# Side-chain changes in a minibinder against the exosporium leader peptide

The starting design was a 65-residue minibinder modelled against the exosporium leader peptide of Paenibacillus, whose sequence here may represent one domain. All structures and changes in binding were computed, not measured.

Target: MATIISYGSQAKIPLDPLNTVVTIAGIVGAGAGLATSQVNISPANPASFSSRVELNGSFSVTALANSQFFVLIRRAGVDIYRSFFRFTTLTDIQLNVQWVDGPYIGIHNYELVIQNDSTLPISLFGPISFTATAIGGEGVI

Starting binder: DDYEIYFEFEFEEADPELEAELRENFEENWNPVRRRPRGRISFTIRRGGRTYRGRVSFSYRRRRH

Co-folded model of the target and the binder:
Amino acid sequence: MATIISYGSQAKIPLDPLNTVVTIAGIVGAGAGLATSQVNISPANPASFSSRVELNGSFSVTALANSQFFVLIRRAGVDIYRSFFRFTTLTDIQLNVQWVDGPYIGIHNYELVIQNDSTLPISLFGPISFTATAIGGEGVI
Amino acid sequence: DDYEIYFEFEFEEADPELEAELRENFEENWNPVRRRPRGRISFTIRRGGRTYRGRVSFSYRRRRH
């Protein structure tokens, strides 16, 4: 039987969806952190020794024609998930990313990141949510 | 170890240009190798006055030499 070992979440509610636009500037820096979450896979819990972390992120973006960007999930600053988006026309996209990670015992910090890969700005708006669920026991790994 | 990523696409509405665009996007996807990585992206896309929905599932397989 699968058991939840630990759960972390973050949700950000925009101030006003019609007027709240977070602009992510063009090729500058390592990307914009959208949300973070944490799990603790404790050795005191026997289920921890056969465990996984299920990650779920959700957000919305307006991308100008020929803009491009990466969506990343990082664990302790290291990329564990990366996807690339490029659109030839103005595109609104709502994304849900589901990823499975298998870290060792310990406290693990995750970050959902968007990294602009063009000189065109991208607009982030709408709710952002990011959850990490550590699950252990039967059928895990 | 050398891994290949495999993608399975499911679109609720057909649009060959968008499908090709998304496949090209995901072919440029870079993911650090992880043991038995599995994932899914679901999306709702609005452009040209139309709405498109779909999913992409990921799996990794060890490349043979």

The binder's second strand paired with the target strand from Asp92 to Val100, through backbone hydrogen bonds from binder residues 38, 40, 42, 44 and 46. Its first helix lay against target Ser83 to Thr88, the following loop reached target Asp79 to Arg82, and its third strand met target Tyr81 and Trp99.

Each variant was compared with its parent, the best design so far. Residues belong to the binder unless marked as the target's.

## Phe26Ser, Ser42Gln, Thr44Ile

Changing phenylalanine 26 to serine, serine 42 to glutamine and threonine 44 to isoleucine gave a weaker predicted binder. In the helix, Phe26 had rested on target Ser83 and Phe85, a surface serine is probably too small to cover. The variant could not be placed reliably, and the strand changes may also have mattered.

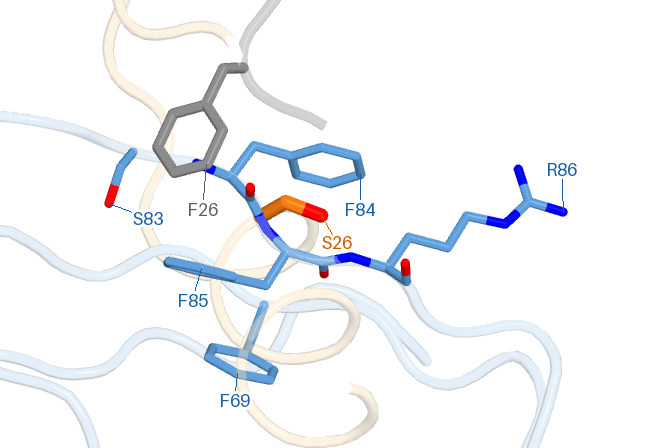
Phenylalanine 26 (gray) to serine (orange), overlaid on the parent's pose, with target residues including Ser83 and Phe85 in blue. In every panel, a dashed line is a polar contact in that particular model; the text goes by what most predictions agree on, which may be fewer bonds.

## Phe26Tyr, Trp30Gln

Changing phenylalanine 26 to tyrosine and tryptophan 30 to glutamine was predicted to loosen binding. No dependable structure emerged, but glutamine would lack the broad ring that Trp30 laid against target Arg82, and tyrosine would bring a polar hydroxyl near target Phe85.

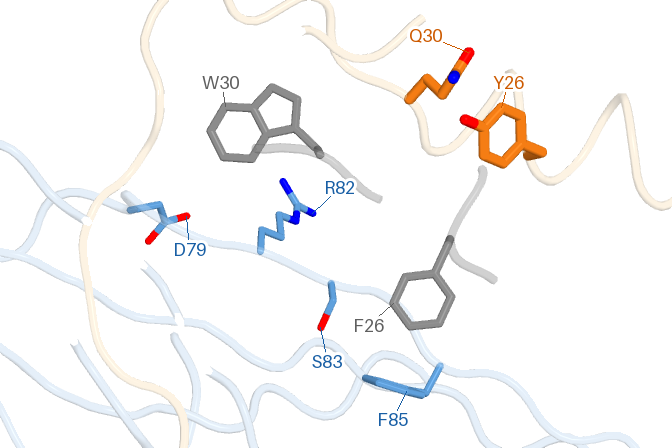
Phenylalanine 26 to tyrosine and tryptophan 30 to glutamine, overlaid near target Arg82 and Phe85.

## Arg36Tyr, Phe43Gln, Arg47His

There was reason to expect weaker binding from arginine 36 to tyrosine, phenylalanine 43 to glutamine and arginine 47 to histidine. Phe43 had covered target Ile93, a nonpolar partner probably ill suited to glutamine, while Arg47 had hydrogen-bonded to target Thr89. The new contacts were uncertain.

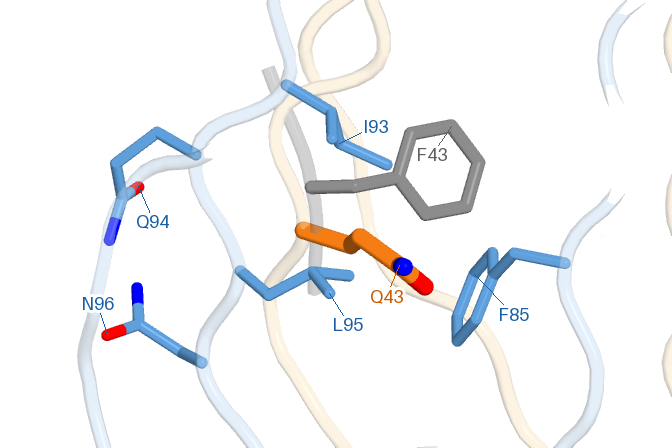
Phenylalanine 43 to glutamine, overlaid near target Ile93.

## Glu21Trp, Arg47Asn

With glutamate 21 to tryptophan and arginine 47 to asparagine, the variant was a weaker predicted binder. The original residues had hydrogen-bonded to Thr88 and Thr89, respectively, in a target loop. Both links may have suffered, though the binding geometry was unresolved.

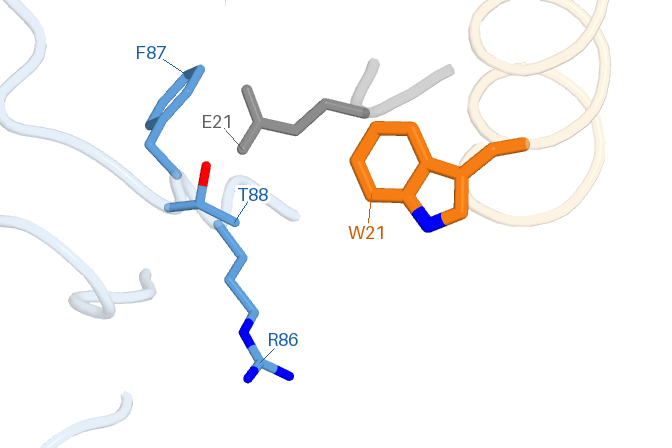
Glutamate 21 to tryptophan, overlaid near target Phe87 and Thr88.

## Arg34Gly, Ser42Thr

Changing arginine 34 to glycine and serine 42 to threonine left predicted binding about the same, so the parent stayed. Glycine gave up the loop's contacts with target Asp79 and Ile80, suggesting these were dispensable. Threonine, well suited to strands, kept the backbone bond to target Asn96.

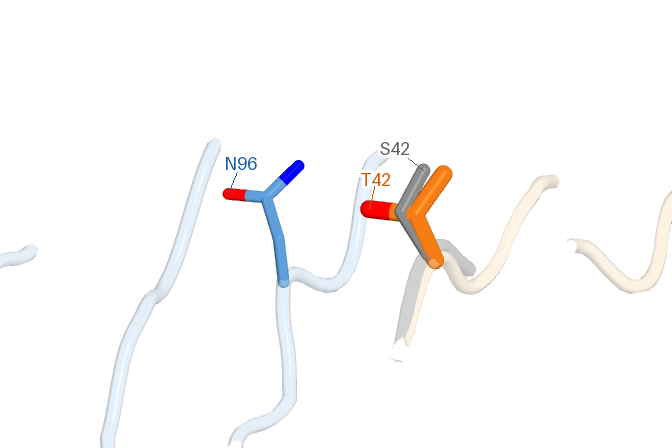
Serine 42 to threonine, beside target Asn96.

## Arg38Ile, Arg40Leu

Neither stronger nor weaker binding was expected from arginine 38 to isoleucine and arginine 40 to leucine. Both strand positions kept their backbone bonds, to target Val100 and Gln98 respectively, and added packing against them. The extra contact brought no evident benefit, and neither change was kept.

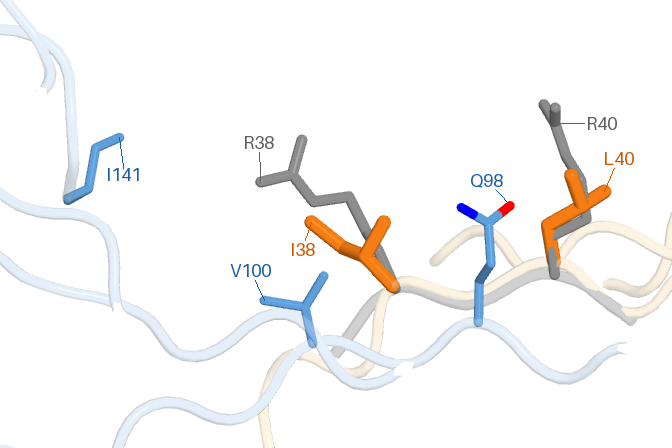
Arginine 38 to isoleucine and arginine 40 to leucine, beside target Gln98 and Val100.

## Arg34Ala, Phe58Gln

Changing arginine 34 to alanine and phenylalanine 58 to glutamine gave a binder predicted to be about as effective as the parent, which was retained. Alanine released target Asp79 and Ile80, while Gln58, in the third strand, lost target Tyr81 but still reached target Trp99. An aromatic ring seemed optional there.

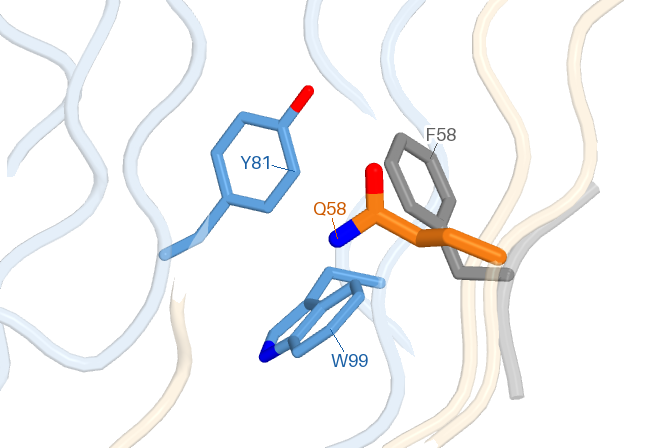
Phenylalanine 58 to glutamine, beside target Tyr81 and Trp99.

## Gly39Asn, Arg47Gln

Changing glycine 39 to asparagine and arginine 47 to glutamine was expected to weaken binding. Gly39 had just brushed target Gln98 and Trp99, so a side chain might crowd the paired strands, and glutamine might fall short of target Thr89. No trustworthy pose was available to check either idea.

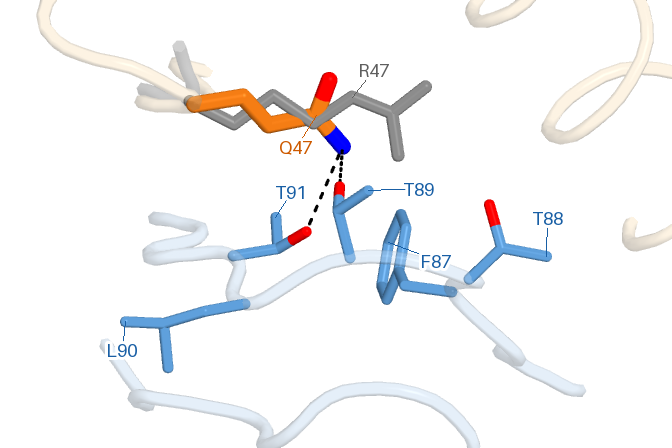
Arginine 47 to glutamine, with target Thr89 and Thr91.

## Asn25Tyr, Ser42Gln

Weaker binding was expected from asparagine 25 to tyrosine and serine 42 to glutamine. Asn25 had nestled against target Phe84 and Phe85 and hydrogen-bonded to the backbone of target Arg86. Tyrosine may have disturbed that fit, but the variant's placement was uncertain.

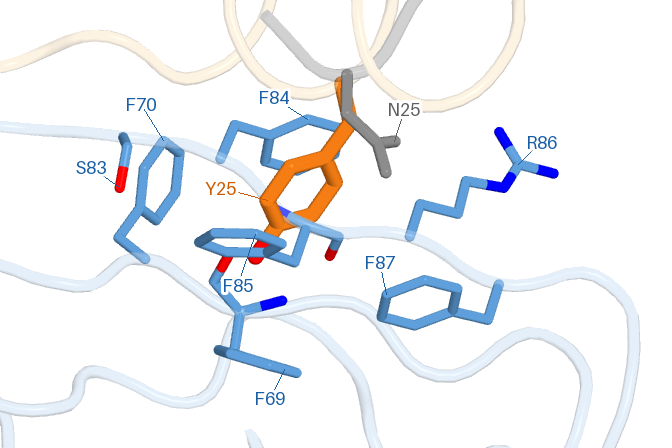
Asparagine 25 to tyrosine, overlaid near target Phe84, Phe85 and Arg86.

## Phe26Glu, Glu28Val, Ser42Asn

The variant with phenylalanine 26 to glutamate, glutamate 28 to valine and serine 42 to asparagine was a weaker predicted binder. Its pose was unresolved. Glu28 had made no steady target contact, so likelier causes were a charge beside target Phe85 or asparagine's low preference for strands.

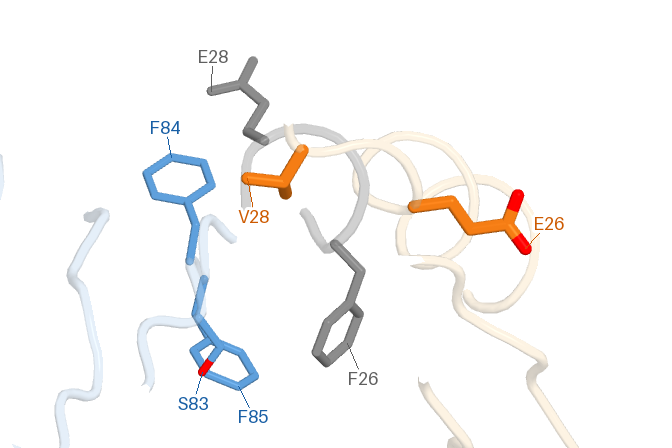
Phenylalanine 26 to glutamate and glutamate 28 to valine, overlaid near target Phe84 and Phe85.

## Asn25Tyr, Arg34Met

Changing asparagine 25 to tyrosine and arginine 34 to methionine was predicted to weaken binding. No reliable complex emerged. Since position 34 had tolerated glycine and alanine, suspicion fell on Tyr25, at the site facing target Phe84 to Arg86.

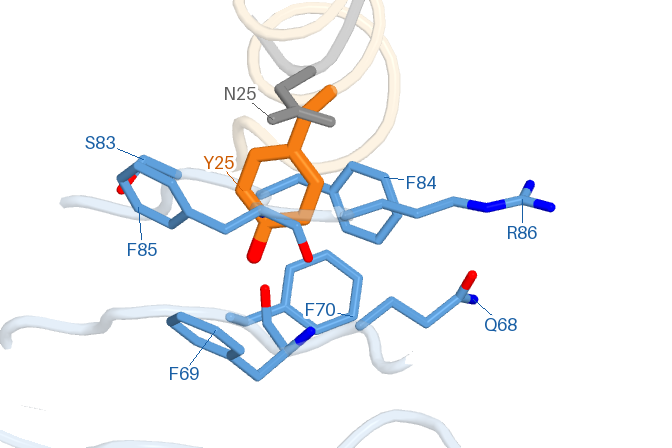
Asparagine 25 to tyrosine, overlaid near target Phe84 and Arg86.

## Pro37Gly, Ile41Val

There was reason to expect stronger binding from proline 37 to glycine and isoleucine 41 to valine, and both were carried forward. The smaller residues eased away from target Trp99 and Tyr81, respectively, while Arg34 gained a salt bridge to target Asp101 and Arg40 settled against target Gln98. More flexibility and less bulk may have let the strand seat better.

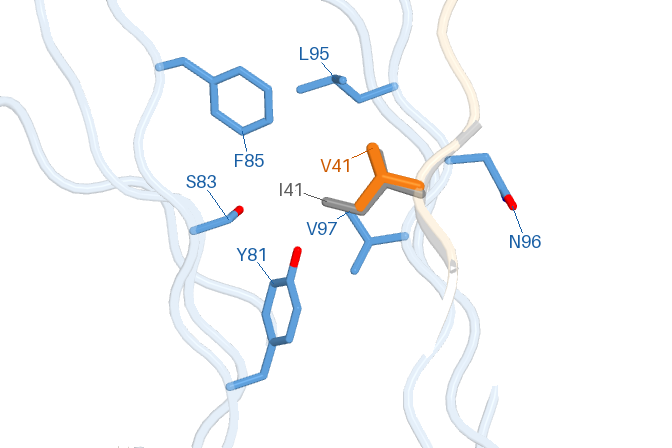
Isoleucine 41 to valine, among target Tyr81, Phe85, Leu95 and Val97.

## Arg36Val, Val41Arg, Arg47His

Changing arginine 36 to valine, valine 41 to arginine and arginine 47 to histidine gave a far weaker predicted binder. It could not be positioned confidently. Val41 had faced target Tyr81, Phe85, Leu95 and Val97, where burying a charge is probably costly, and Arg47 had hydrogen-bonded to target Thr89 and Thr91.

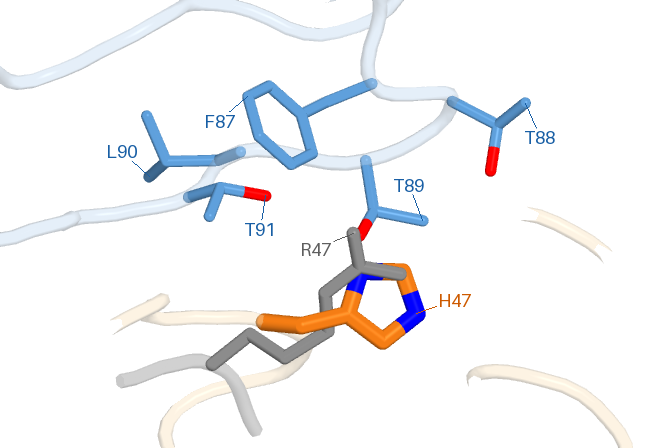
Arginine 47 to histidine, overlaid near target Thr89 and Thr91.

## Glu21Met, Arg40Lys, Val41Leu

Changing glutamate 21 to methionine, arginine 40 to lysine and valine 41 to leucine was predicted to loosen binding. The new contacts were unclear. Methionine would probably forfeit Glu21's hydrogen bond to target Thr88, and leucine, branching farther from the backbone, may fit worse than valine.

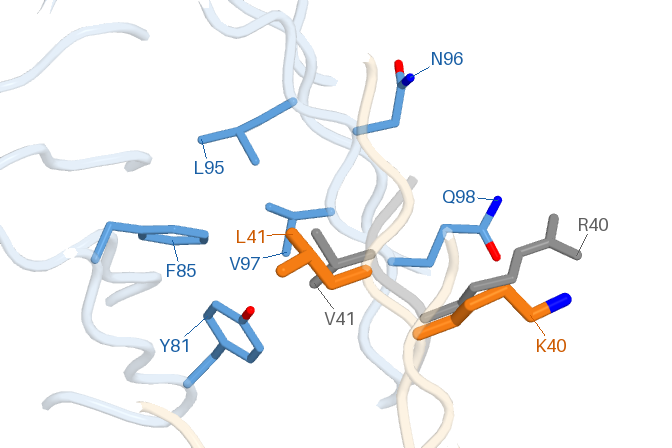
Valine 41 to leucine and arginine 40 to lysine, with target Tyr81, Val97 and Gln98.

## Arg36Asp, Phe43Trp, Ser59Arg

Much stronger binding was expected from arginine 36 to aspartate, phenylalanine 43 to tryptophan and serine 59 to arginine, and this variant became the parent. Trp43 kept the contact with target Ile93, and Ile45 gained one with target Phe87, although Arg34's salt bridge was lost. Positions 36 and 59 had no steady target contact before or after. The larger ring is thus a plausible contributor, but the contacts do not explain so large a gain.

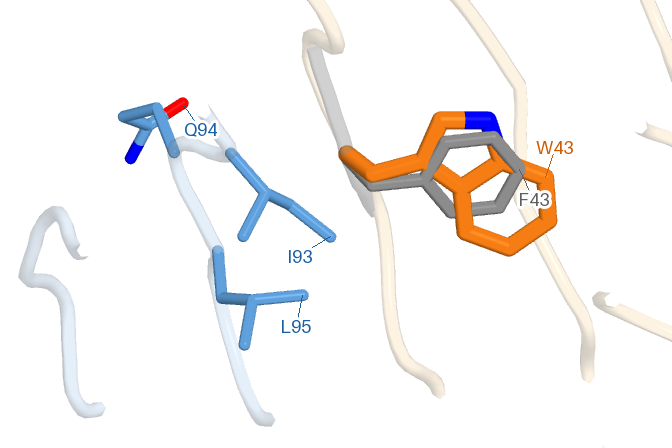
Phenylalanine 43 to tryptophan, beside target Ile93 and Leu95.

## Asn29Tyr, Phe58Ile

Changing asparagine 29 to tyrosine and phenylalanine 58 to isoleucine gave a stronger predicted binder, which became the parent. Helix position 29 still met target Phe84, now perhaps benefiting from ring against ring. Ile58 kept target Trp99 but released target Tyr81, while Val41 gained packing against target Tyr81 and Val97.

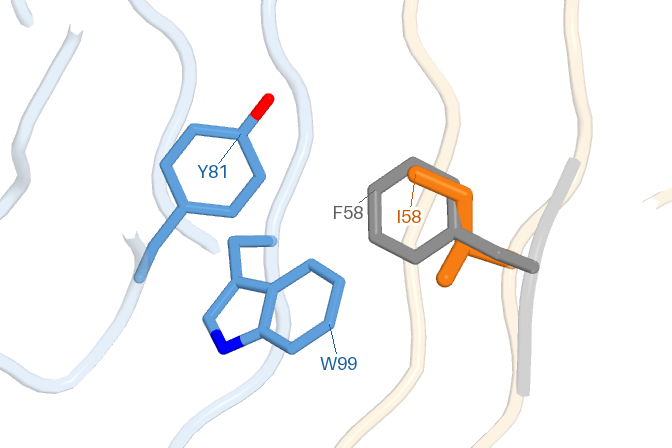
Phenylalanine 58 to isoleucine, beside target Tyr81 and Trp99.

## Pro32Lys, Gly39Tyr

Changing proline 32 to lysine and glycine 39 to tyrosine was predicted to weaken binding greatly. No convincing pose emerged. A large ring may not fit where Gly39 grazed target Gln98 and Trp99, and losing proline may have slackened the loop near target Arg82.

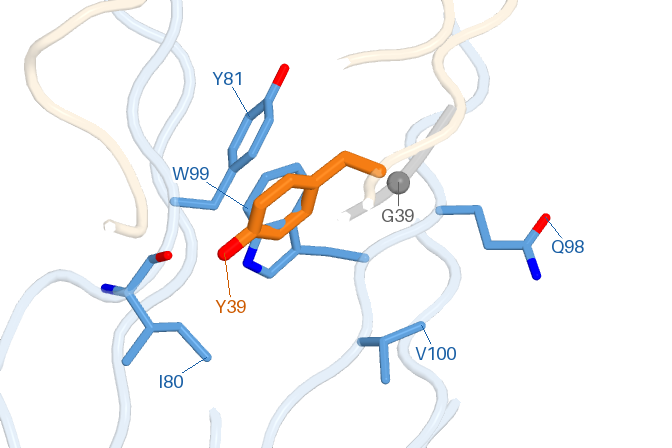
Glycine 39 to tyrosine, overlaid near target Gln98 and Trp99.

## Glu21Lys, Phe26Ser, Ser42Ala

Far weaker binding was expected from glutamate 21 to lysine, phenylalanine 26 to serine and serine 42 to alanine. The geometry was uncertain, but reversing the charge beside target Thr88 and removing the ring against target Phe85 could together have unseated the helix.

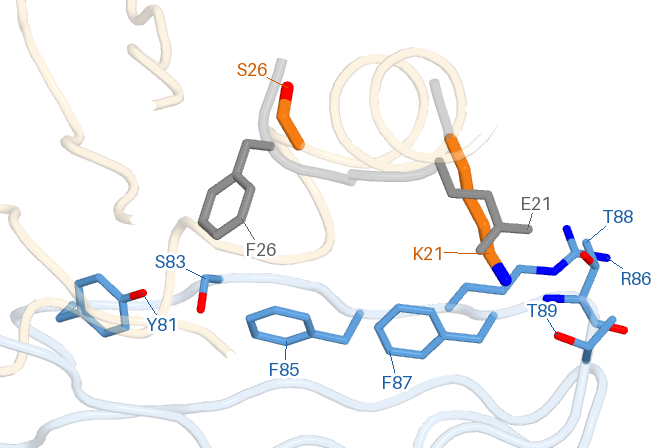
Glutamate 21 to lysine and phenylalanine 26 to serine, overlaid near target Phe85 and Thr88.

## Asn25Phe, Arg35Asp, Val41Ile

With asparagine 25 to phenylalanine, arginine 35 to aspartate and valine 41 to isoleucine, the variant was predicted to bind about as well as the parent and was not kept. Phe25 traded a hydrogen bond for broader packing along target Phe84 to Phe87, so bulk alone seems not to explain the Tyr25 results. Asp35 shed both a repulsion from target Arg75 and a salt bridge to target Asp101, while Ile41 kept valine's contacts.

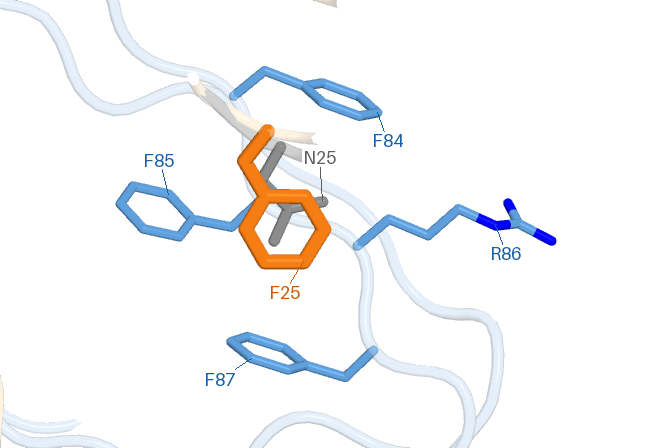
Asparagine 25 to phenylalanine, beside target Phe84 to Phe87.

## The best design and what the target wants

The best design, predicted to bind far better than the start, carried Tyr29, Asp36, Gly37, Val41, Trp43, Ile58 and Arg59.

Final binder: DDYEIYFEFEFEEADPELEAELRENFEEYWNPVRRDGRGRVSWTIRRGGRTYRGRVSIRYRRRRH

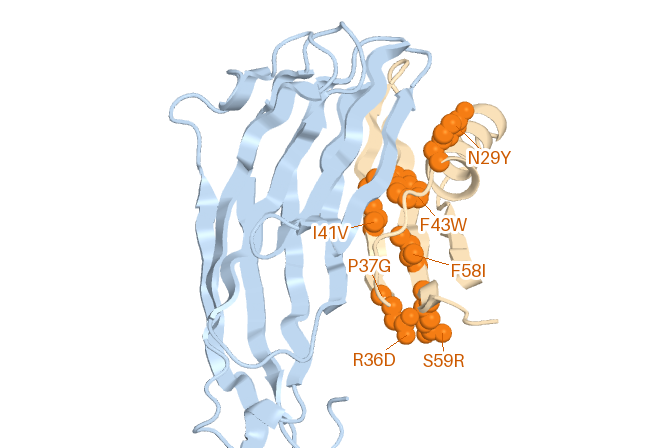
The final complex, with the target pale blue, the binder pale orange and changed side chains as orange spheres.

Because changes always came in groups, each preference is an inference. The predictions favored a strand paired along target Asp92 to Val100, with glycine at 37 and 39, valine or isoleucine at 41, and a large aromatic at 43 joining Ile45 against target Ile93. In the helix, they favored Phe26 and Tyr29 against target Phe85 and Phe84, with asparagine or phenylalanine at 25. Isoleucine sufficed at 58 against target Trp99, and positions 34, 38 and 40 tolerated losing arginine.

The predictions argued against polar replacements at 26 and 43, tyrosine at 25, added bulk at 39, and arginine or leucine at 41. They also favored keeping Glu21 and Arg47, the polar partners of target Thr88 and Thr89, since every variant replacing either fared worse.